Biochemist: What surface of the target does this nanobody cover?

Structural biologist: A largely helical face of a gene transfer agent family protein from Acuticoccus, along with adjoining loops and the edge of the strands near its N terminus. The structures and binding effects we discuss are all predictions, and they may be mistaken.

Biochemist: The target, possibly one domain of the full protein, reads: MKHFFGDGEYEFALTLSLIEEIERQTDLGLPSLARSLLADSWRARDVKTILRLSLVGGGLDPERATSIIEAYMLPTGLTKCALIALVTLSDLMGAVDDDDTEEVPA

The starting nanobody reads: QVQLVESGGGLVQAGGSLRLSCAASGFTIIGALMYWYRQAPGKEREWVAAINARNGVTEYADSVKGRFTISRDNAKNTVYLQMNSLKPEDTAVYYCYVFRGGRYWGQGTQVTVSA

Predicted starting complex, target first:
Amino acid sequence: MKHFFGDGEYEFALTLSLIEEIERQTDLGLPSLARSLLADSWRARDVKTILRLSLVGGGLDPERATSIIEAYMLPTGLTKCALIALVTLSDLMGAVDDDDTEEVPA
Amino acid sequence: QVQLVESGGGLVQAGGSLRLSCAASGFTIIGALMYWYRQAPGKEREWVAAINARNGVTEYADSVKGRFTISRDNAKNTVYLQMNSLKPEDTAVYYCYVFRGGRYWGQGTQVTVSA
């Protein structure tokens, strides 16, 4: 998903290996991170990790992703950054779901 | 039994405005990330806007930024999409969508913008 961030529009996306790296760096699973973001009970370091690795998954090299996050995370505002992180995680967590399976139990 | 019911769609001339509503039941929207999506004929569903209902923070697709406003009323358990400066390319079925540990869709409301 593309978002305007800092100085331009960037793709925020994750591969499976990048998801595993988020889990390694945060010591939390994706559902736990998503719940904390929804509840507004997140750590800024976890938001930073999610956004930085999402920029890498969107095509930026790691050093540029780090530079953009360090330059623009605070000026963007941490609550906006948390929303972008949450949108990115929720998009992944819903990507394989068939949205009508719960409606037809009969 | 999460339900989302969209309303407020219709036919409008280019440059006009519409306000969509999404009434939620089976959960309180405060614990949820609420979205609007749209789907034009022959196209894939595309994201339009998102709001975290707890804190009111919003984000928009670039194509609607500055023209559309997502909002919520937690007391009415309802999310809104105010659509201004409508264009023919905004013609689509608009869907309310919720993420709250699972994914749930409304049935949609048609918006048609005539030239």

Numbering runs sequentially along each chain, with no antibody scheme, and each mutant is built on and compared with the current lead. What does L33V/N52T do, in CDR1 and CDR2?

Structural biologist: It is expected to be a much weaker binder. In the starting design, L33 rests against the target's L86 and V87, while N52 only grazes the target's L37, L38, L83 and L86. The mutant cannot be placed reliably on the target. Valine may be too short to reach that hydrophobic patch, but threonine could be at fault too.

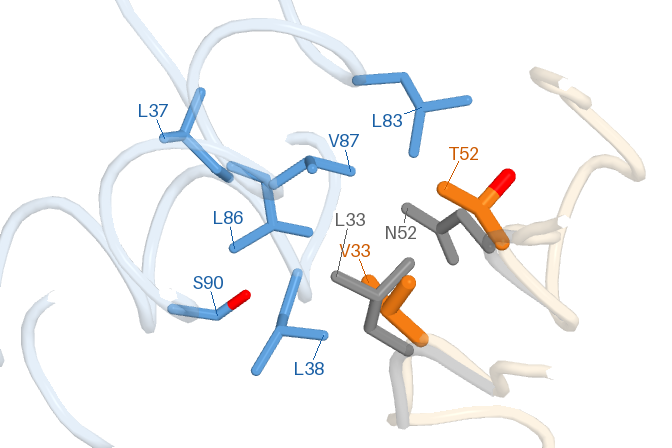
L33V/N52T is overlaid on the earlier pose near target L38, L83, L86 and V87, with old side chains gray, new ones orange and target residues blue. Throughout, dashed lines are the polar contacts of just the one model drawn; only those that persist from model to model count as bonds in the text.

Biochemist: How about F99L, in CDR3?

Structural biologist: Predicted binding is essentially unchanged, so phenylalanine stays. Its ring lies against the target's L38, S90 and M93, whereas leucine touches S90 and G94. A smaller hydrophobic group seems adequate in this setting.

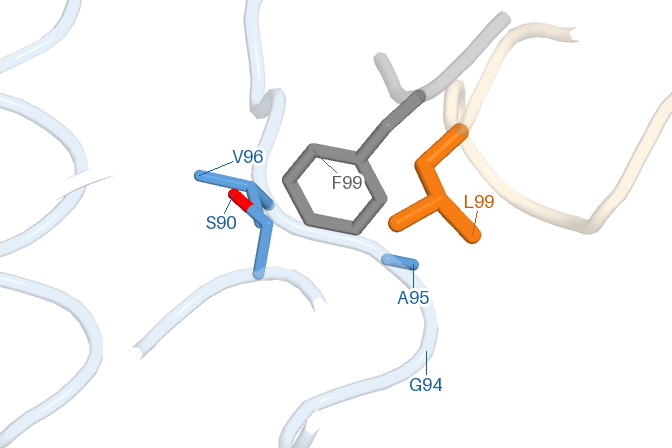
F99L is shown near target S90, G94, A95 and V96, with the old binder overlaid on the new pose.

Biochemist: And L33Y/Y104V, in CDR1 and CDR3?

Structural biologist: The predicted effect is strongly negative. No dependable binding mode emerges. The nanobody's Y104 has no consistent contact to lose, so I suspect that tyrosine at 33 is too bulky for leucine's place against the target's L86 and V87. That is only an inference, since both positions change together.

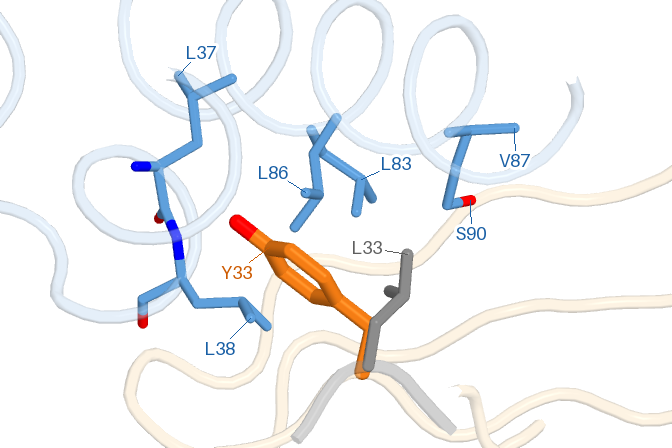
L33Y is overlaid on the earlier pose beside target L38, L83, L86 and V87.

Biochemist: What happens with N52Y/F99R?

Structural biologist: That pair is predicted to impair binding severely, and again the complex is too uncertain to read. Arginine brings a charge to where the ring meets the target's L38 and M93, and tyrosine could crowd the target leucines around position 52. Either might be responsible.

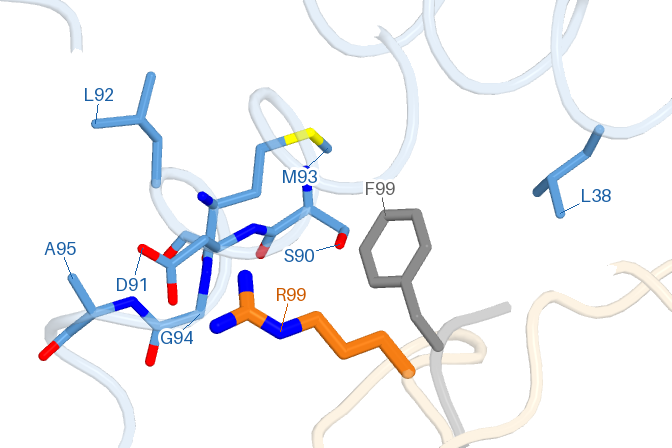
F99R is overlaid on the earlier pose near target L38, S90, D91 and M93.

Biochemist: What about R54F/Y104H, in CDR2 and CDR3?

Structural biologist: It is expected to hurt. R54 hydrogen-bonds to the backbone of the target's L38 and leans on A39. Phenylalanine touches A39 and D40, but its side chain cannot make that bond. Neither residue at 104 engages the target consistently, which makes position 54 the likelier cause, though this mutant cannot separate them.

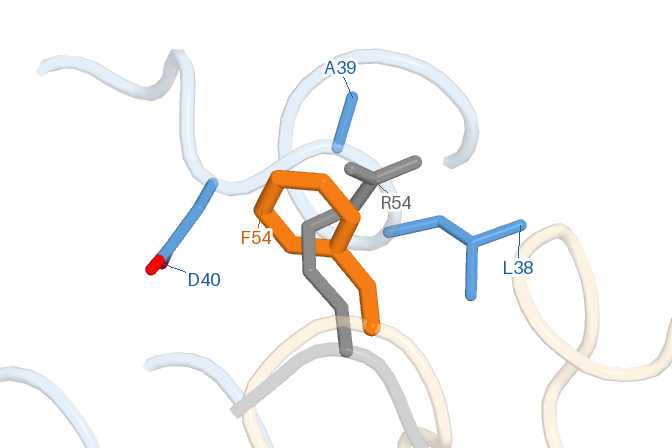
R54F is shown beside target L38, A39 and D40.

Biochemist: How does F99E fare?

Structural biologist: It is predicted to diminish binding. Glutamate gives up the ring's contacts with the target's L38, S90 and M93 and touches only G94. The nanobody moves, and its R103 loses a hydrogen bond to the G94 backbone. A carboxylate is costly to strip of water, which probably makes it a poor match for this rather nonpolar site.

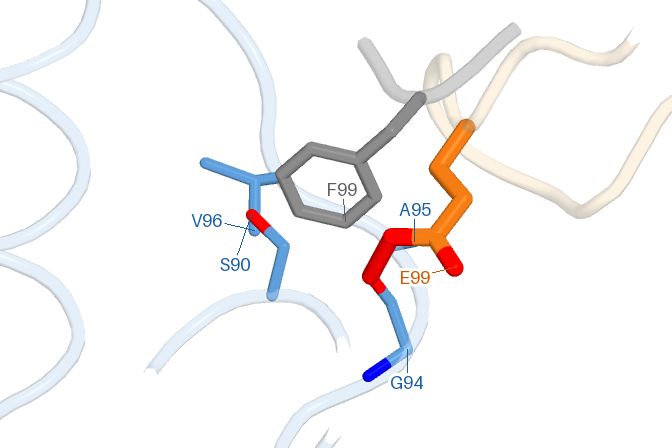
F99E is shown near target S90, G94, A95 and V96, with the old binder overlaid on the new pose.

Biochemist: Does R103K, also in CDR3, change anything?

Structural biologist: The predicted effect is neutral, and arginine is retained. Lysine drops the hydrogen bond to the backbone of the target's G94, but still touches that residue and also reaches D98. Keeping a positive charge near this acidic stretch may offset the loss.

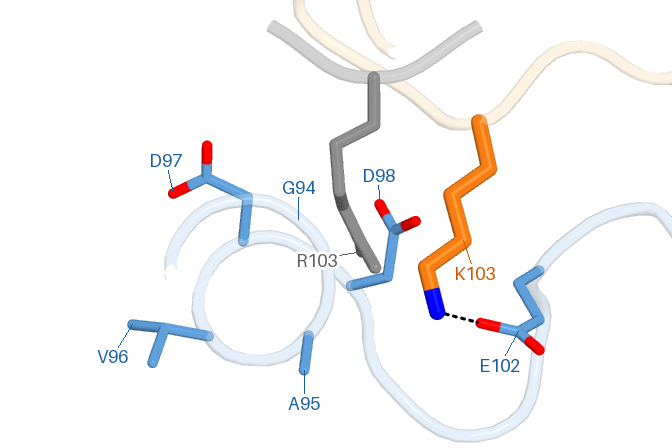
R103K is shown near target G94, V96, D97 and D98.

Biochemist: What comes of N52L/G102R, in CDR2 and CDR3?

Structural biologist: This mutant is expected to be a stronger binder, and it becomes the current lead. Where asparagine only brushed the surface, leucine settles against the target's L38 and L86, a natural hydrophobic match. The nanobody's position 102 has no lasting contact before or after. The contacts point to leucine, but arginine could contribute through attraction to the acidic target, so neither gets sole credit.

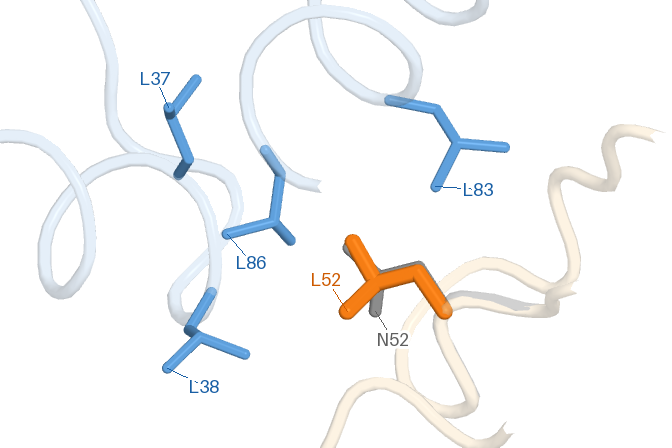
N52L is shown among target L37, L38, L83 and L86.

Biochemist: And Y35I, in CDR1?

Structural biologist: It is predicted to improve binding, so it joins the current lead. Y35 hydrogen-bonds to the target's S90 in the starting design, but by now it only skims V87 and S90. Isoleucine sits against V87. Meanwhile the nanobody's F99 trades the target's G94 for A34 and L38, its Y97 gains a hydrogen bond to the S90 backbone, and its E59 loses contact with H3. The smaller side chain may let the hydrophobic surfaces fit more closely.

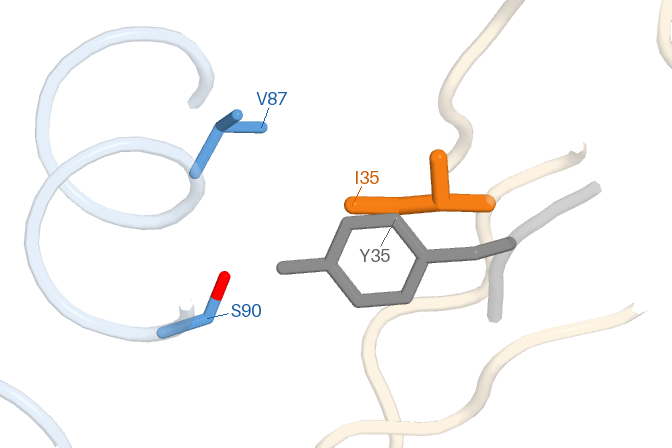
Y35I is shown beside target V87 and S90.

Biochemist: What does F99L do in this background?

Structural biologist: Here the predicted effect is negative. The ring now spans the target's A34, L38, L86, S90 and M93, and leucine keeps only S90 and M93. The nanobody's I35 also comes away from V87, and its R54 loses the bond to the L38 backbone. A substitution that looks harmless in one design can be costly in another, apparently because the ring has become more deeply engaged.

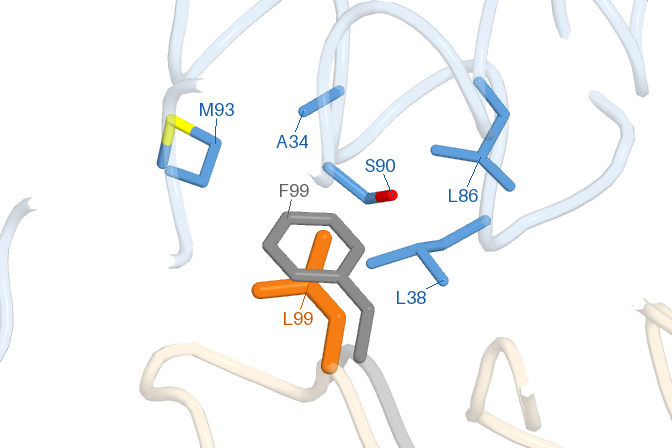
F99L is shown among target A34, L38, L86, S90 and M93.

Biochemist: How about Y97P, at the base of CDR3?

Structural biologist: Proline is expected to hurt. Tyrosine's hydrogen bond to the backbone of the target's S90 disappears, with nothing in its place. The nanobody also repositions, its I35 leaving V87 and its F99 leaving A34 and L38. Proline restricts the backbone and lacks an amide hydrogen, so it may distort the support for the loop.

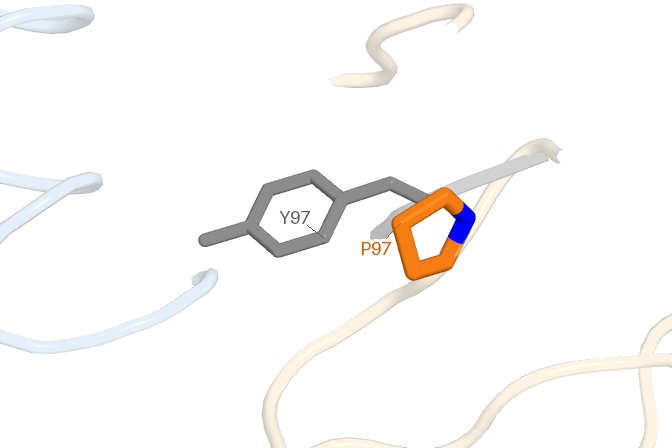
Y97P is shown with the old binder overlaid on the new pose and no target residue near enough to draw.

Biochemist: What is the result for R54Y?

Structural biologist: It is predicted to impair binding. Tyrosine touches the target's D40, but forfeits arginine's contact with A39 and its hydrogen bond to the L38 backbone. Both aromatic residues tried here lose that bond, suggesting that the site suits a long, flexible donor.

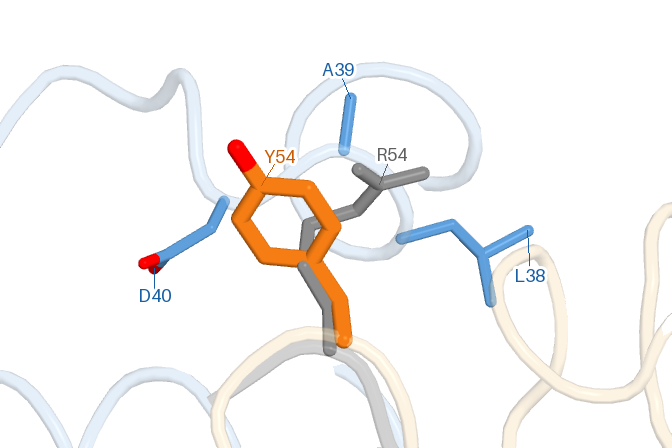
R54Y is shown beside target L38, A39 and D40.

Biochemist: And N55F, next door in CDR2?

Structural biologist: It is predicted to diminish binding sharply. Asparagine hydrogen-bonds to the target's D40, while phenylalanine merely lies against it. The nanobody's L52 also loses the target's L38, and its R54 loses both L38 and A39. A bulky ring beside a carboxylate seems to unsettle this whole part of CDR2.

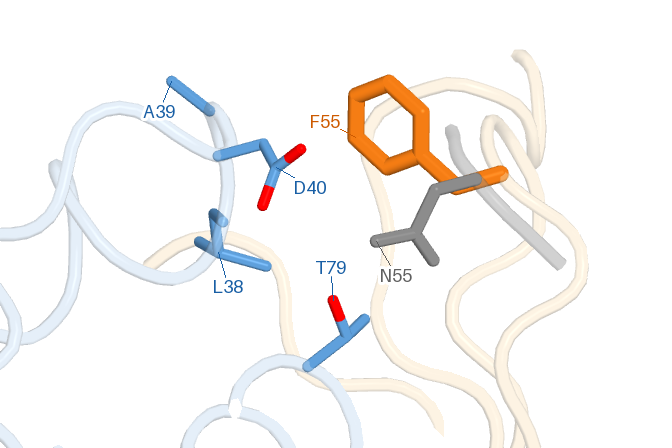
N55F is shown near target L38, A39, D40 and T79.

Biochemist: What about E59D, further along CDR2?

Structural biologist: It is expected to make little difference, so glutamate remains. The shorter aspartate still touches the target's K80 but loses the salt bridge, and the backbone of the nanobody's T58 no longer bonds to K80. A new hydrogen bond from aspartate to the target's H3 may compensate.

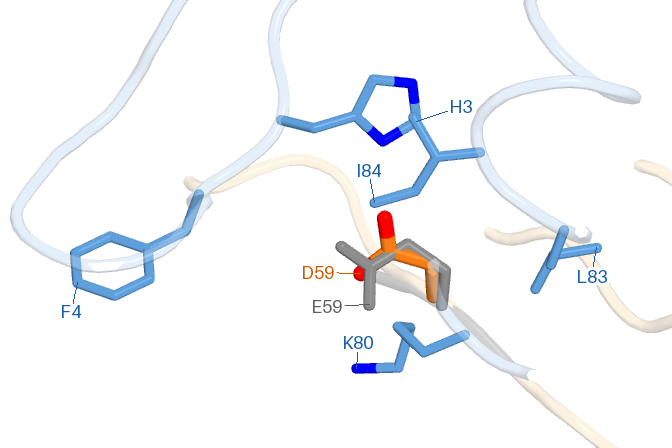
E59D is shown near target H3, F4, K80 and L83.

Biochemist: How does Y97Q turn out?

Structural biologist: It is predicted to boost binding and is carried into the current lead. Glutamine makes no persistent contact itself, so tyrosine's bond to the backbone of the target's S90 goes. The nanobody's R103 now bonds to that backbone and forms a salt bridge with D91, while its earlier bond to G94 gives way to one between their backbones. Removing the ring may make room for arginine. It also suggests that proline's problem is more than the lost tyrosine bond.

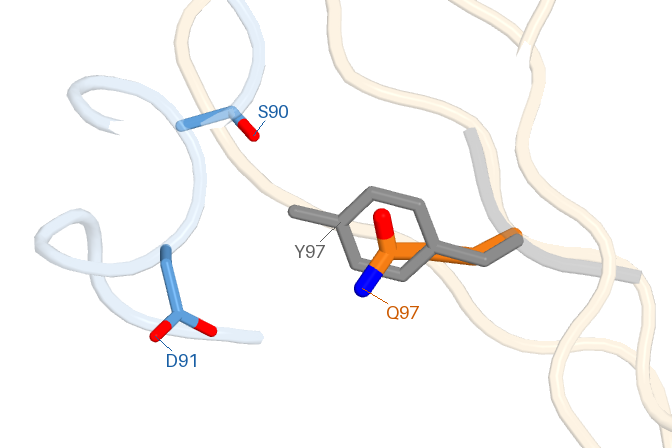
Y97Q is shown near target S90 and D91.

Biochemist: And Y104K, in CDR3?

Structural biologist: Predicted binding stays about level, and tyrosine is kept. In the current lead it rests against the target's V96, whereas lysine forms a salt bridge with the target's E102. Trading nonpolar contact for a charge pair appears to come out even.

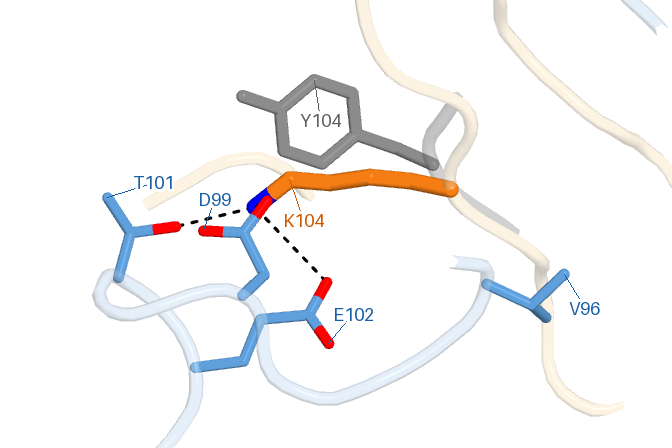
Y104K is shown near target V96, D99, T101 and E102.

Biochemist: Which design comes out best overall?

Structural biologist: The one carrying Y35I/N52L/Y97Q/G102R. It is expected to be a much stronger binder than the start, and its interface is modelled with confidence.

Its sequence is: QVQLVESGGGLVQAGGSLRLSCAASGFTIIGALMIWYRQAPGKEREWVAAILARNGVTEYADSVKGRFTISRDNAKNTVYLQMNSLKPEDTAVYYCQVFRGRRYWGQGTQVTVSA

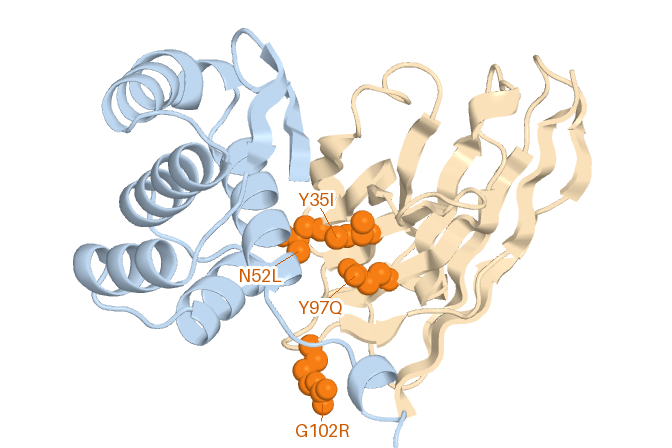
The final complex has the target in pale blue, the binder in pale orange and side chains that differ from the start as orange spheres.

Biochemist: So what does this target want from a binder?

Structural biologist: The predictions favor a hydrophobic center, with the nanobody's L33, I35, L52 and F99 covering the target's A34, L38, L86, V87 and M93. That means aliphatic side chains at 33, 35 and 52, though 33 and 52 are only varied in pairs, and an aromatic ring at 99. The nanobody's V57 against the target's L83, and its framework W47 against M1 and H3, extend the contact but are never varied.

Around that center they favor polar partners: hydrogen-bond donors at 54 and 55 for the target's L38 backbone and D40, and an acid of either length at 59 near K80. In CDR3, glutamine at 97 goes with R103 reaching the target's S90 and D91, and in the final model R102 pairs with the target's D99. Position 104 accepts tyrosine or lysine. The predictions argue against aromatic rings at 54 and 55, proline at 97, and a charge at 99 or, once its neighbors fit closely, a smaller side chain there.